The target is a zinc ribbon domain-containing protein from an unclassified Micromonospora.

Target sequence: MRRVPVNHPHWTLLGLVRCGYCGRTLLPEQAPGGPRAYACGPRCGRTWVDALTLEAMAVRTALAAIPALAIPTDRREAAALVAEMFRLVVVHDDQTDVVFVGYAN

Starting nanobody, numbered sequentially along the chain: QVQLAETGGGLVQPGGARTLSCAASESIENSTIEGWYRQAPGKPRELVAEILRNGTQFYGDSLKGRFTISRDNAANTVNLQMNNLAPEDTALYYCNAAIKSGIIYLPYWGQGTQVTVSS

The predicted pose of the binder on its target:
């Protein structure tokens, strides 16, 4: 099991991803040489969430929601953008039912 | 203009029960997470219960077994049944729901309903 610090550049959604099946926060996991993933605990049984795919969705969603935002140039900027834009990301089924929750106005 | 309205608060004796209801002015059927939270004077707001789209319930650590959250999609409400109330349950109870606003969801809070458990 790997735990990384908040704002780690390789995990732009660290701490923000919640499982829509069991409500737990998904944690970073990566087998050696394998793809990065956000994974739920063993009791849930949900399929791993591909990190690259979900992280790209988050950036695209933020840019679409506020078109004046500057496009991030690296993963650190992308993590900052996503953390400023969203308080929570909920993944409800395979990876196509993803809800991005912003901050209260 | 989404509005959430809490009802059901009031004065209750120790050991008593209450049901709080949160009515939404817009549909919450496809929301992601709805919940009840509370804040006692001088304390931070804390989680009481949440209910996920699939019906899964999630409770604050000390509240499991005494409180039950439910959703009534026909009435467009999120309800909190509270049993065996004690003075430490005295607080302002807020409901929260995430409602779609364009391509993202935004959280909305009610104004709160006071529950006071007399000692």
């Amino acid at each position: 099991m790997r735990r990384v610090p908040v704002n780690h550049p390789h995990w732009t959604l660290l701490g923000l991803v919640r499982c829509g099946y069991c409500g737990r926060t998904l944690l970073p996991e990566q087998a050696p040489g394998g793809p990065r993933a956000y994974a739920c605990g063993p009791r849930c049984g949900r399929t791993w969430v591909d990190a690259l795919t979900l992280e790209a969705m988050a950036v695209r969603t933020a840019l679409a929601a506020i078109p004046a935002l500057a496009i991030p140039t690296d993963r650190r900027e992308a993590a900052a953008l996503v953390a400023e834009m969203f308080r929570l990301v909920v993944v409800h089924d395979d990876q196509t039912d993803v809800v991005f929750v912003g901050y209260a106005n | 203009q989404v509005q959430l309205a809490e009802t059901g608060g009031g004065l209750v004796q120790p050991g008593g029960a209450r049901t709080l209801s949160c009515a939404a002015s817009e549909s919450i059927e496809n929301s992601t997470i709805e919940g009840w939270y509370r804040q006692a004077p001088g304390k931070p707001r804390e989680l009481v219960a949440e209910i996920l789209r699939n019906g899964t319930q999630f409770y604050g650590d000390s509240l499991k077994g005494r409180f039950t959250i439910s959703r009534d999609n026909a009435a467009n409400t999120v309800n909190l049944q509270m049993n065996n109330l004690a003075p430490e349950d005295t607080a302002l109870y807020y409901c929260n729901a995430a409602i779609k606003s364009g391509i993202i969801y935004l959280p909305y809070w009610g104004q709160g309903t006071q529950v006071t458990v007399s000692s």

The structures here are computed rather than measured, so read every effect on binding as a prediction.

What does T32L do to the starting design, our first reference? In the binder's CDR1, Thr32 hydrogen-bonds to target His92 and rests against target Val99. The change is predicted to weaken binding greatly, and the model cannot place the nanobody with confidence. Leucine is longer and has no hydroxyl, and either difference could matter.

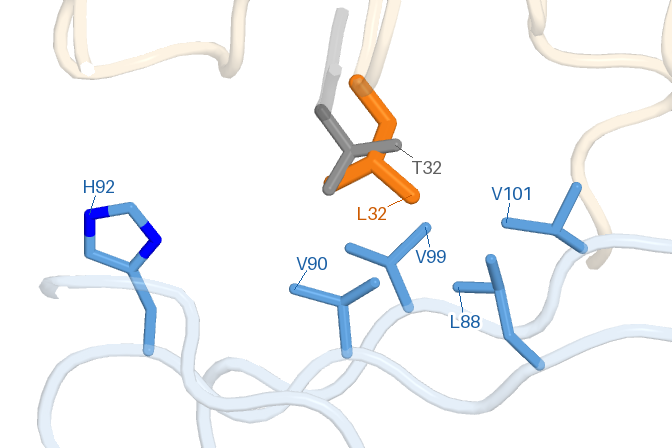
T32L near target Val90, His92 and Val99, with the old side chain gray, the new one orange and target residues blue. In every panel, a dashed line is a polar contact in that particular model; the text follows the consensus of the predictions, so the two can differ.

How does T32F fare, with an aromatic ring replacing the same threonine beside target His92 and Val99? It is far inferior by the score, again without a reliable pose. Space may be limited here, and the starting design remains the reference.

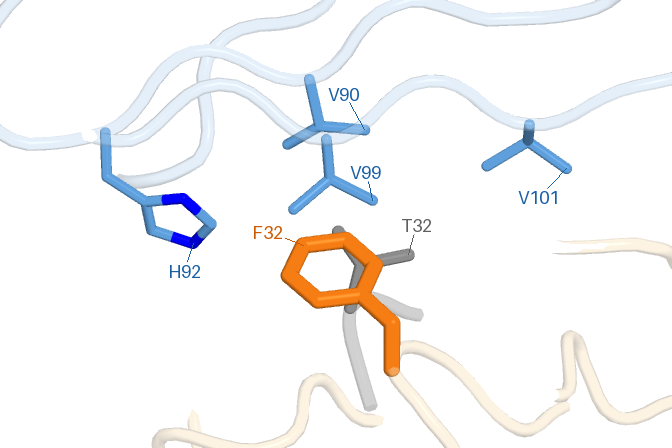
T32F with target Val90, His92 and Val99.

What about A98I in CDR3, where the binder's Ala98 touches target Val101? This change is predicted to strengthen binding, and it enters the reference. Ile98 meets the same valine, probably covering its nonpolar surface more fully than a methyl group can. The gain comes even though binder Ile103 loses contact with Thr61 and Ala65 on a target helix.

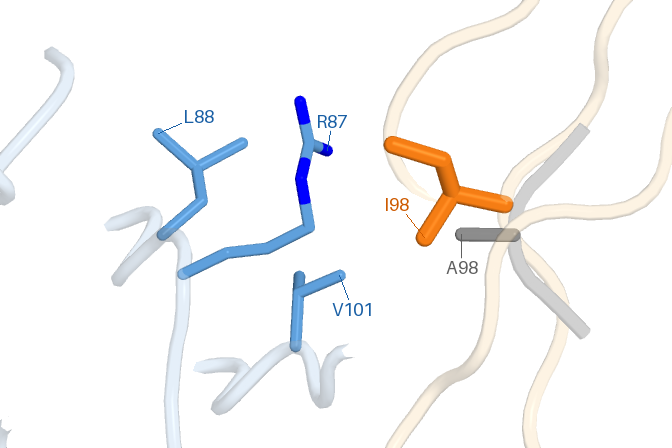
A98I with target Arg87, Leu88 and Val101.

With Ile98 in place, what happens when T32L replaces the threonine contacting target His92 and Val99? The design is much less likely to bind, by the model, and is set aside. Leu32 lies against target Val90 and Val99, but the hydrogen bond is gone. Binder Ile33 also leaves target Arg18, and binder Arg53 stops packing against His92. New CDR3 contacts with target Ala65 and Phe100 apparently do not compensate.

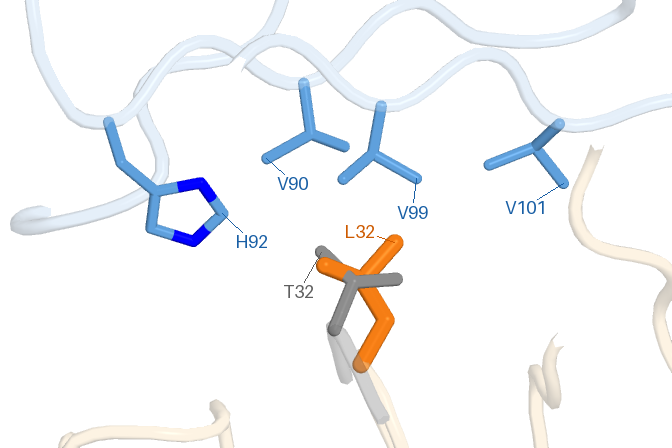
T32L in the Ile98 background, with target Val90, His92 and Val99.

What follows from F58N in CDR2, where the binder's Phe58 only grazes target Arg18 and Cys22? The design is superior by the score and becomes the reference. Asn58 forms a hydrogen bond to the backbone of Cys22. An exposed loop backbone offers polar partners, so a small amide probably suits it better than a ring with little to lean on.

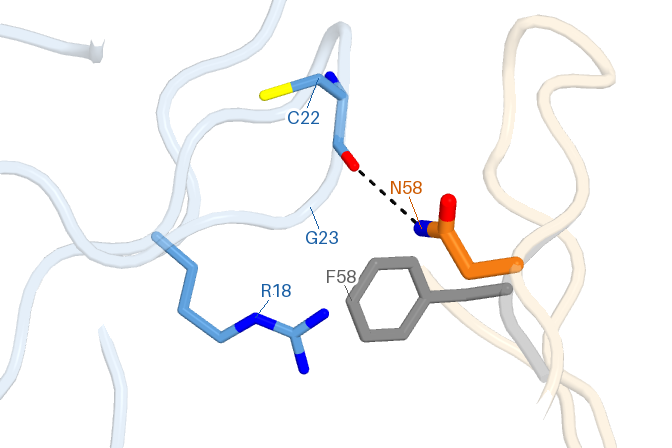
F58N with target Arg18, Cys22 and Gly23.

Now that the reference carries Ile98 and Asn58, how does T32L compare? Binder Thr32 still contacts target His92 and Val99. Replacing it is predicted to weaken binding, though less severely than before, so threonine stays. Leucine again exchanges the His92 hydrogen bond for contact with Val90, while CDR3 picks up target Ala65 and Phe100. Added contacts need not mean a better fit.

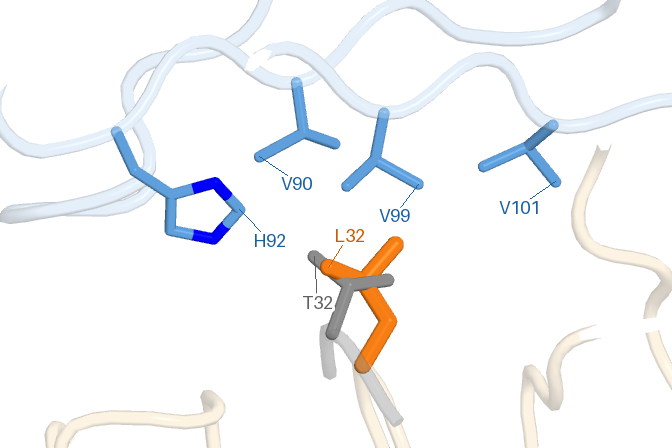
T32L in the Ile98 and Asn58 background, with target Val90, His92 and Val99.

What does S101G do at a CDR3 serine that has no lasting contact with the target? Predicted binding is essentially unchanged, and the change is not kept. Glycine makes no steady contact either, although binder Ile104 now reaches target Phe100. The serine side chain seems to contribute little.

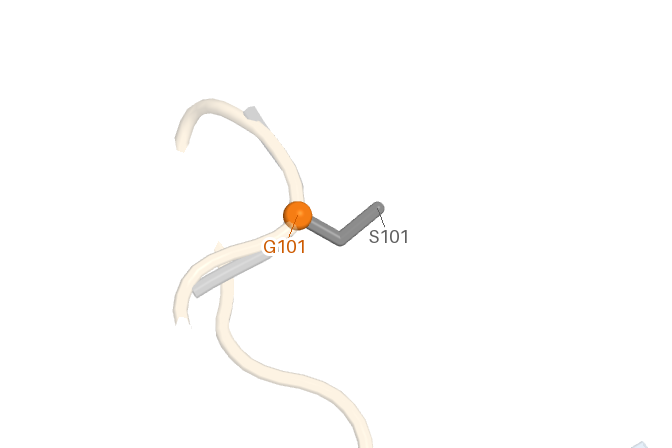
S101G, with no target residue close enough to be drawn.

How does the pair S31A/T32L behave? The binder's Ser31 has no steady target partner, while Thr32 touches target His92 and Val99. The design is inferior by the score and is dropped. Ala31 stays free of the target, and Leu32 sits on Val90 and Val99. Binder Arg53 gains a hydrogen bond to His92, and CDR3 adds target Ala65 and Phe100, yet the outcome resembles that of leucine alone.

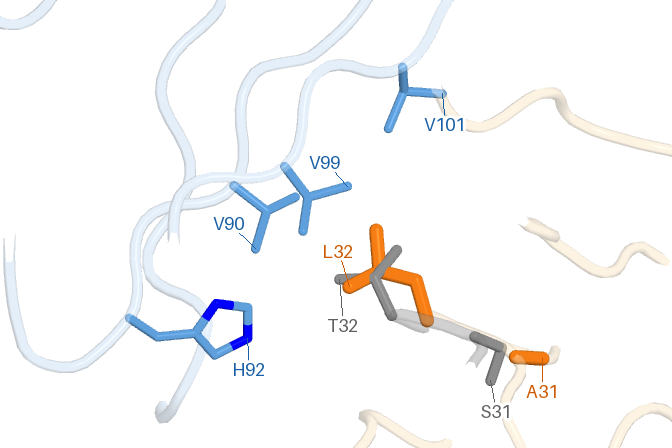
S31A/T32L with target Val90, His92 and Val99.

What comes of introducing a charge with P107E? In CDR3, binder Pro107 rests on target Ala104. The design is about as likely to bind as the reference, by the model, so proline stays. Glu107 forms a salt bridge with target Arg87, which may only repay the lost packing and the cost of drawing charges out of water.

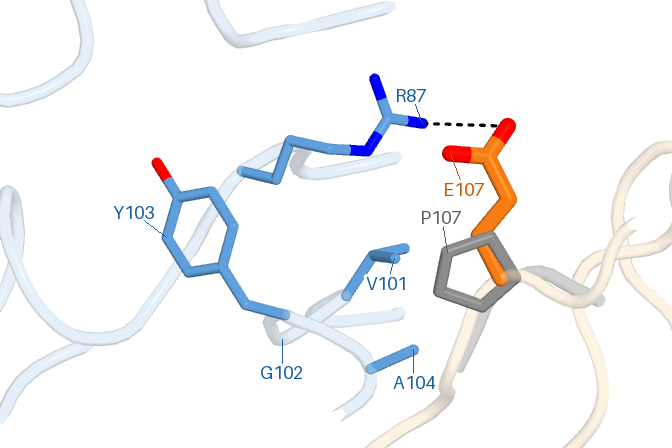
P107E with target Arg87, Tyr103 and Ala104.

And N54V, at the CDR2 asparagine that hydrogen-bonds to the backbone of target Tyr21? The score hardly moves, and the reference stands. Val54 merely brushes target Gly20 and Tyr21, while binder Ile104 gains target Phe100. The hydrogen bond looks dispensable, perhaps because binder Thr56 and Asn58 also hold this loop.

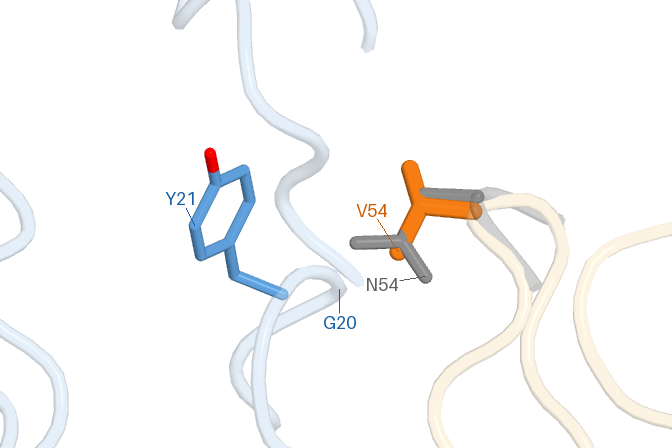
N54V with target Gly20 and Tyr21.

What is the effect of L106F, where the binder's Leu106 lies against target Gly102? Binding is predicted to stay about the same, and leucine is retained. Phe106 spreads along the target's tail from Gly102 to Asn105, and binder Ser101 gains a hydrogen bond to Asn105. However, binder Pro107 loses target Ala104, so the gains and the loss may cancel.

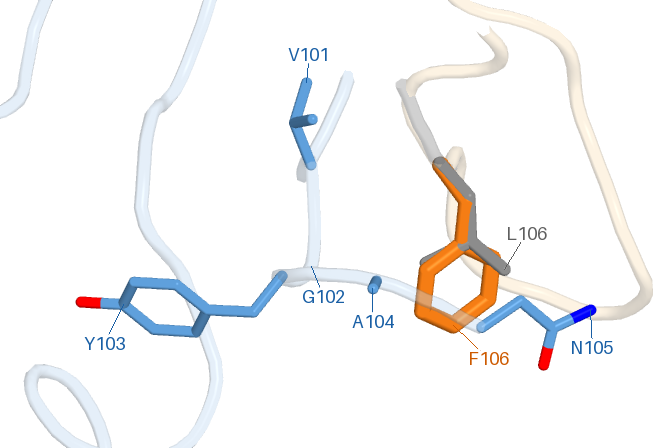
L106F with target Gly102, Tyr103, Ala104 and Asn105.

How does the interface respond to I104E, at the CDR3 isoleucine packed against target Phe86? The design is far less likely to bind, by the model, which finds no trustworthy pose, and it is discarded. A likely reason is that glutamate brings a charge into nonpolar surroundings, where burying it is costly.

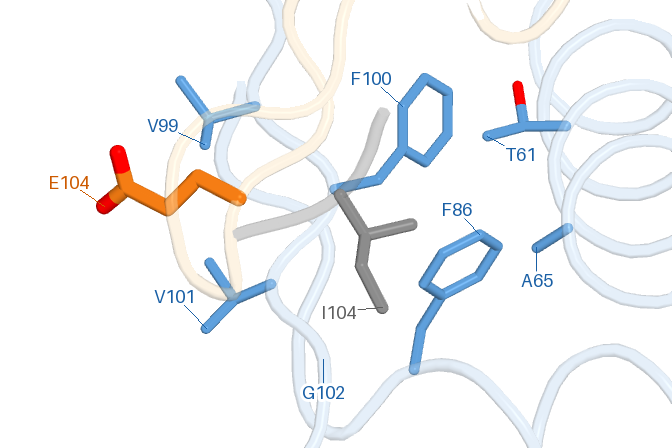
I104E with target Thr61, Ala65, Phe86 and Phe100.

What about S31A/T32V? Once more, binder Ser31 has no steady contact, and Thr32 meets target His92 and Val99. The pair is predicted to strengthen binding, and both changes join the reference. Ala31 has no steady partner, while Val32 nestles against target Val90 and Val99. Binder Arg53 now hydrogen-bonds to His92, and binder Ile104 adds target Phe100.

Compare S31A/T32L, which made these contacts too and lost ground. The two designs differ only at position 32, so valine is favored over leucine there, probably because it keeps threonine's compact, branched shape. Losing the hydroxyl is evidently tolerable, although we cannot separate Ala31's share of the gain.

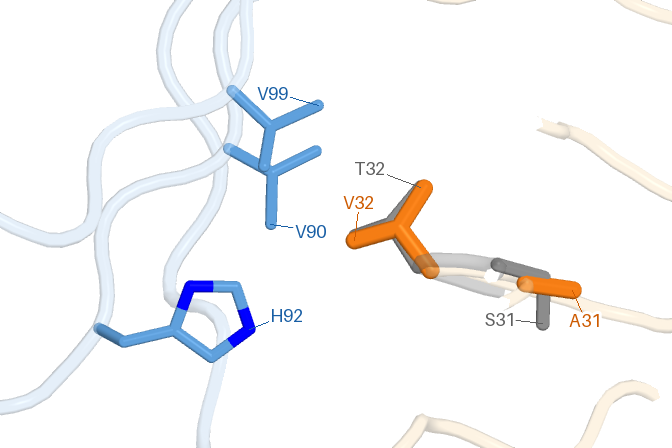
S31A/T32V with target Val90, His92 and Val99.

What happens with R53I/L106Q? Binder Arg53 packs against target His92, hydrogen-bonds to it and forms a salt bridge with target Asp97, while binder Leu106 touches target Gly102. The design is far inferior by the score, has no dependable pose and is not kept. Isoleucine cannot reproduce arginine's polar interactions, which is a plausible cause, but the more polar Gln106 could also be responsible.

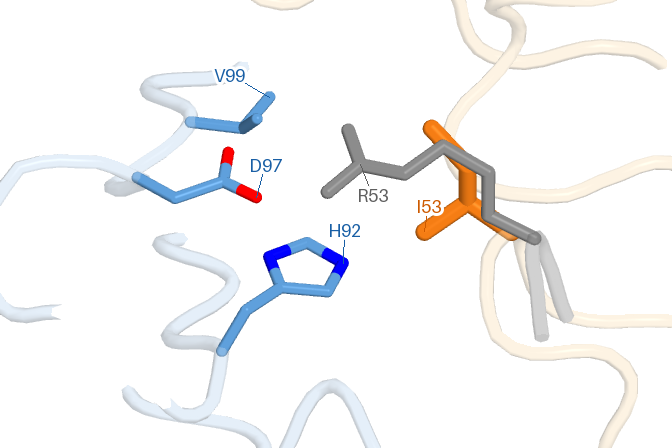
R53I, laid onto the earlier design's pose, with target His92, Asp97 and Val99.

What does Y105N do? The binder's Tyr105 lies across target Val99 and Val101, and its backbone hydrogen-bonds to those of target Phe100 and Gly102. A large weakening of binding is predicted, so tyrosine stays. Asn105 keeps the same partners, so the contacts alone do not explain this. Perhaps a small polar amide covers the valines much less well than a broad ring.

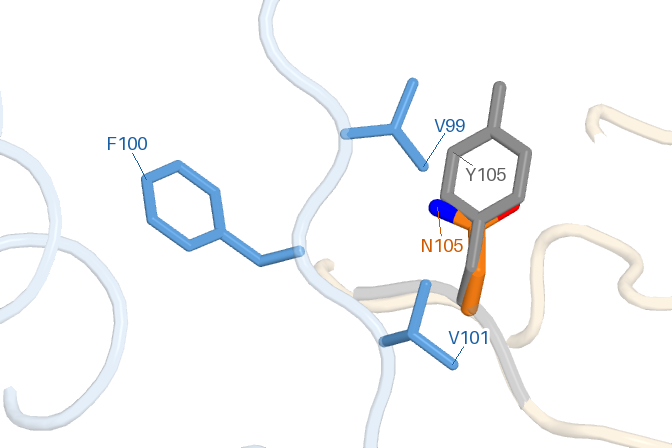
Y105N with target Val99, Phe100 and Val101.

How does L52F fare in CDR2, where binder Leu52 sits against target Cys22? The design is less likely to bind, by the model, and the reference holds. Phe52 touches target Arg18, Gly20 and Gly23 instead. Binder Thr56 gains packing on target Tyr21, but binder Arg53 loses its packing on His92, suggesting that the bulkier ring nudges CDR2 out of position.

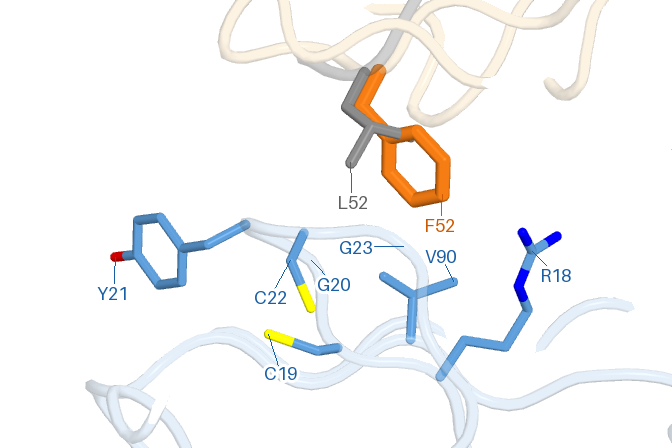
L52F with target Arg18, Gly20, Cys22 and Gly23.

What do we get from Y105N/P107F? Binder Tyr105 covers target Val99 and Val101 and pairs with the backbone of Phe100 and Gly102, while binder Pro107 touches target Tyr103 and Ala104. The design is far inferior by the score and is set aside. Asn105 retains tyrosine's partners, and Phe107 turns toward target Arg87 and Val101. Since Y105N alone was also very costly, it probably accounts for much of the loss.

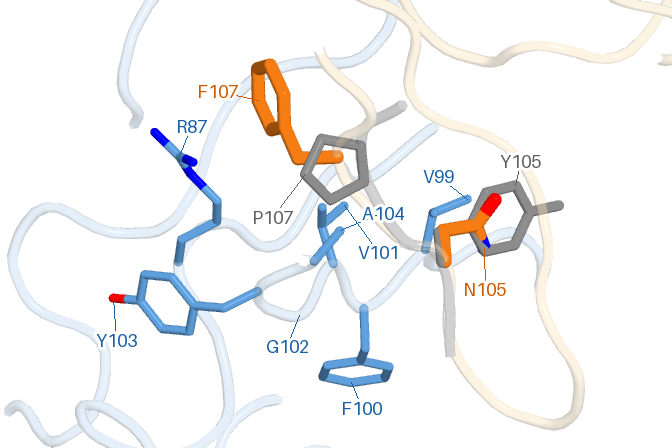
Y105N/P107F with target Arg87, Val99, Val101 and Tyr103.

The best design overall therefore carries S31A/T32V/F58N/A98I. It is predicted to bind far better than the starting nanobody, and its interface is modelled with confidence.

Final sequence: QVQLAETGGGLVQPGGARTLSCAASESIENAVIEGWYRQAPGKPRELVAEILRNGTQNYGDSLKGRFTISRDNAANTVNLQMNNLAPEDTALYYCNAIIKSGIIYLPYWGQGTQVTVSS

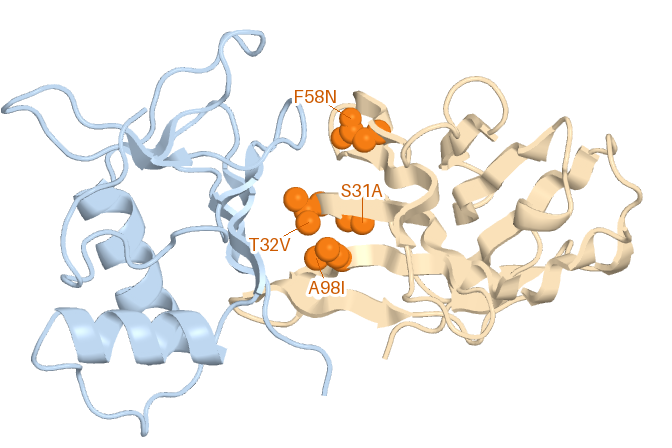
The whole final complex, with the target pale blue, the binder pale orange and side chains that differ from the start as orange spheres.

So what does this target want from a binder? The predictions favor well-fitted nonpolar cover for the target's strands: a compact valine at binder position 32, tested alongside Ala31, against Val90 and Val99; isoleucine at 98 against Val101; and tyrosine at 105 across Val99 and Val101, with its backbone paired to the target's. Binder position 104 appears to need a hydrophobic side chain for target Phe86 and Phe100.

Around that core, the predictions favor polar partners, especially binder Asn58 for the Cys22 backbone. The best design also keeps binder Arg53 at target His92 and Asp97, Glu50 at target Arg18, and Thr56 at the target's Tyr21 backbone, though none was tested alone. Binder positions 54, 101, 106 and 107 each tolerate a single change with little predicted effect. The changes to avoid, by the model, are leucine or phenylalanine at 32, phenylalanine at 52, a negative charge at 104, a small polar residue in place of Tyr105, and the pair R53I/L106Q.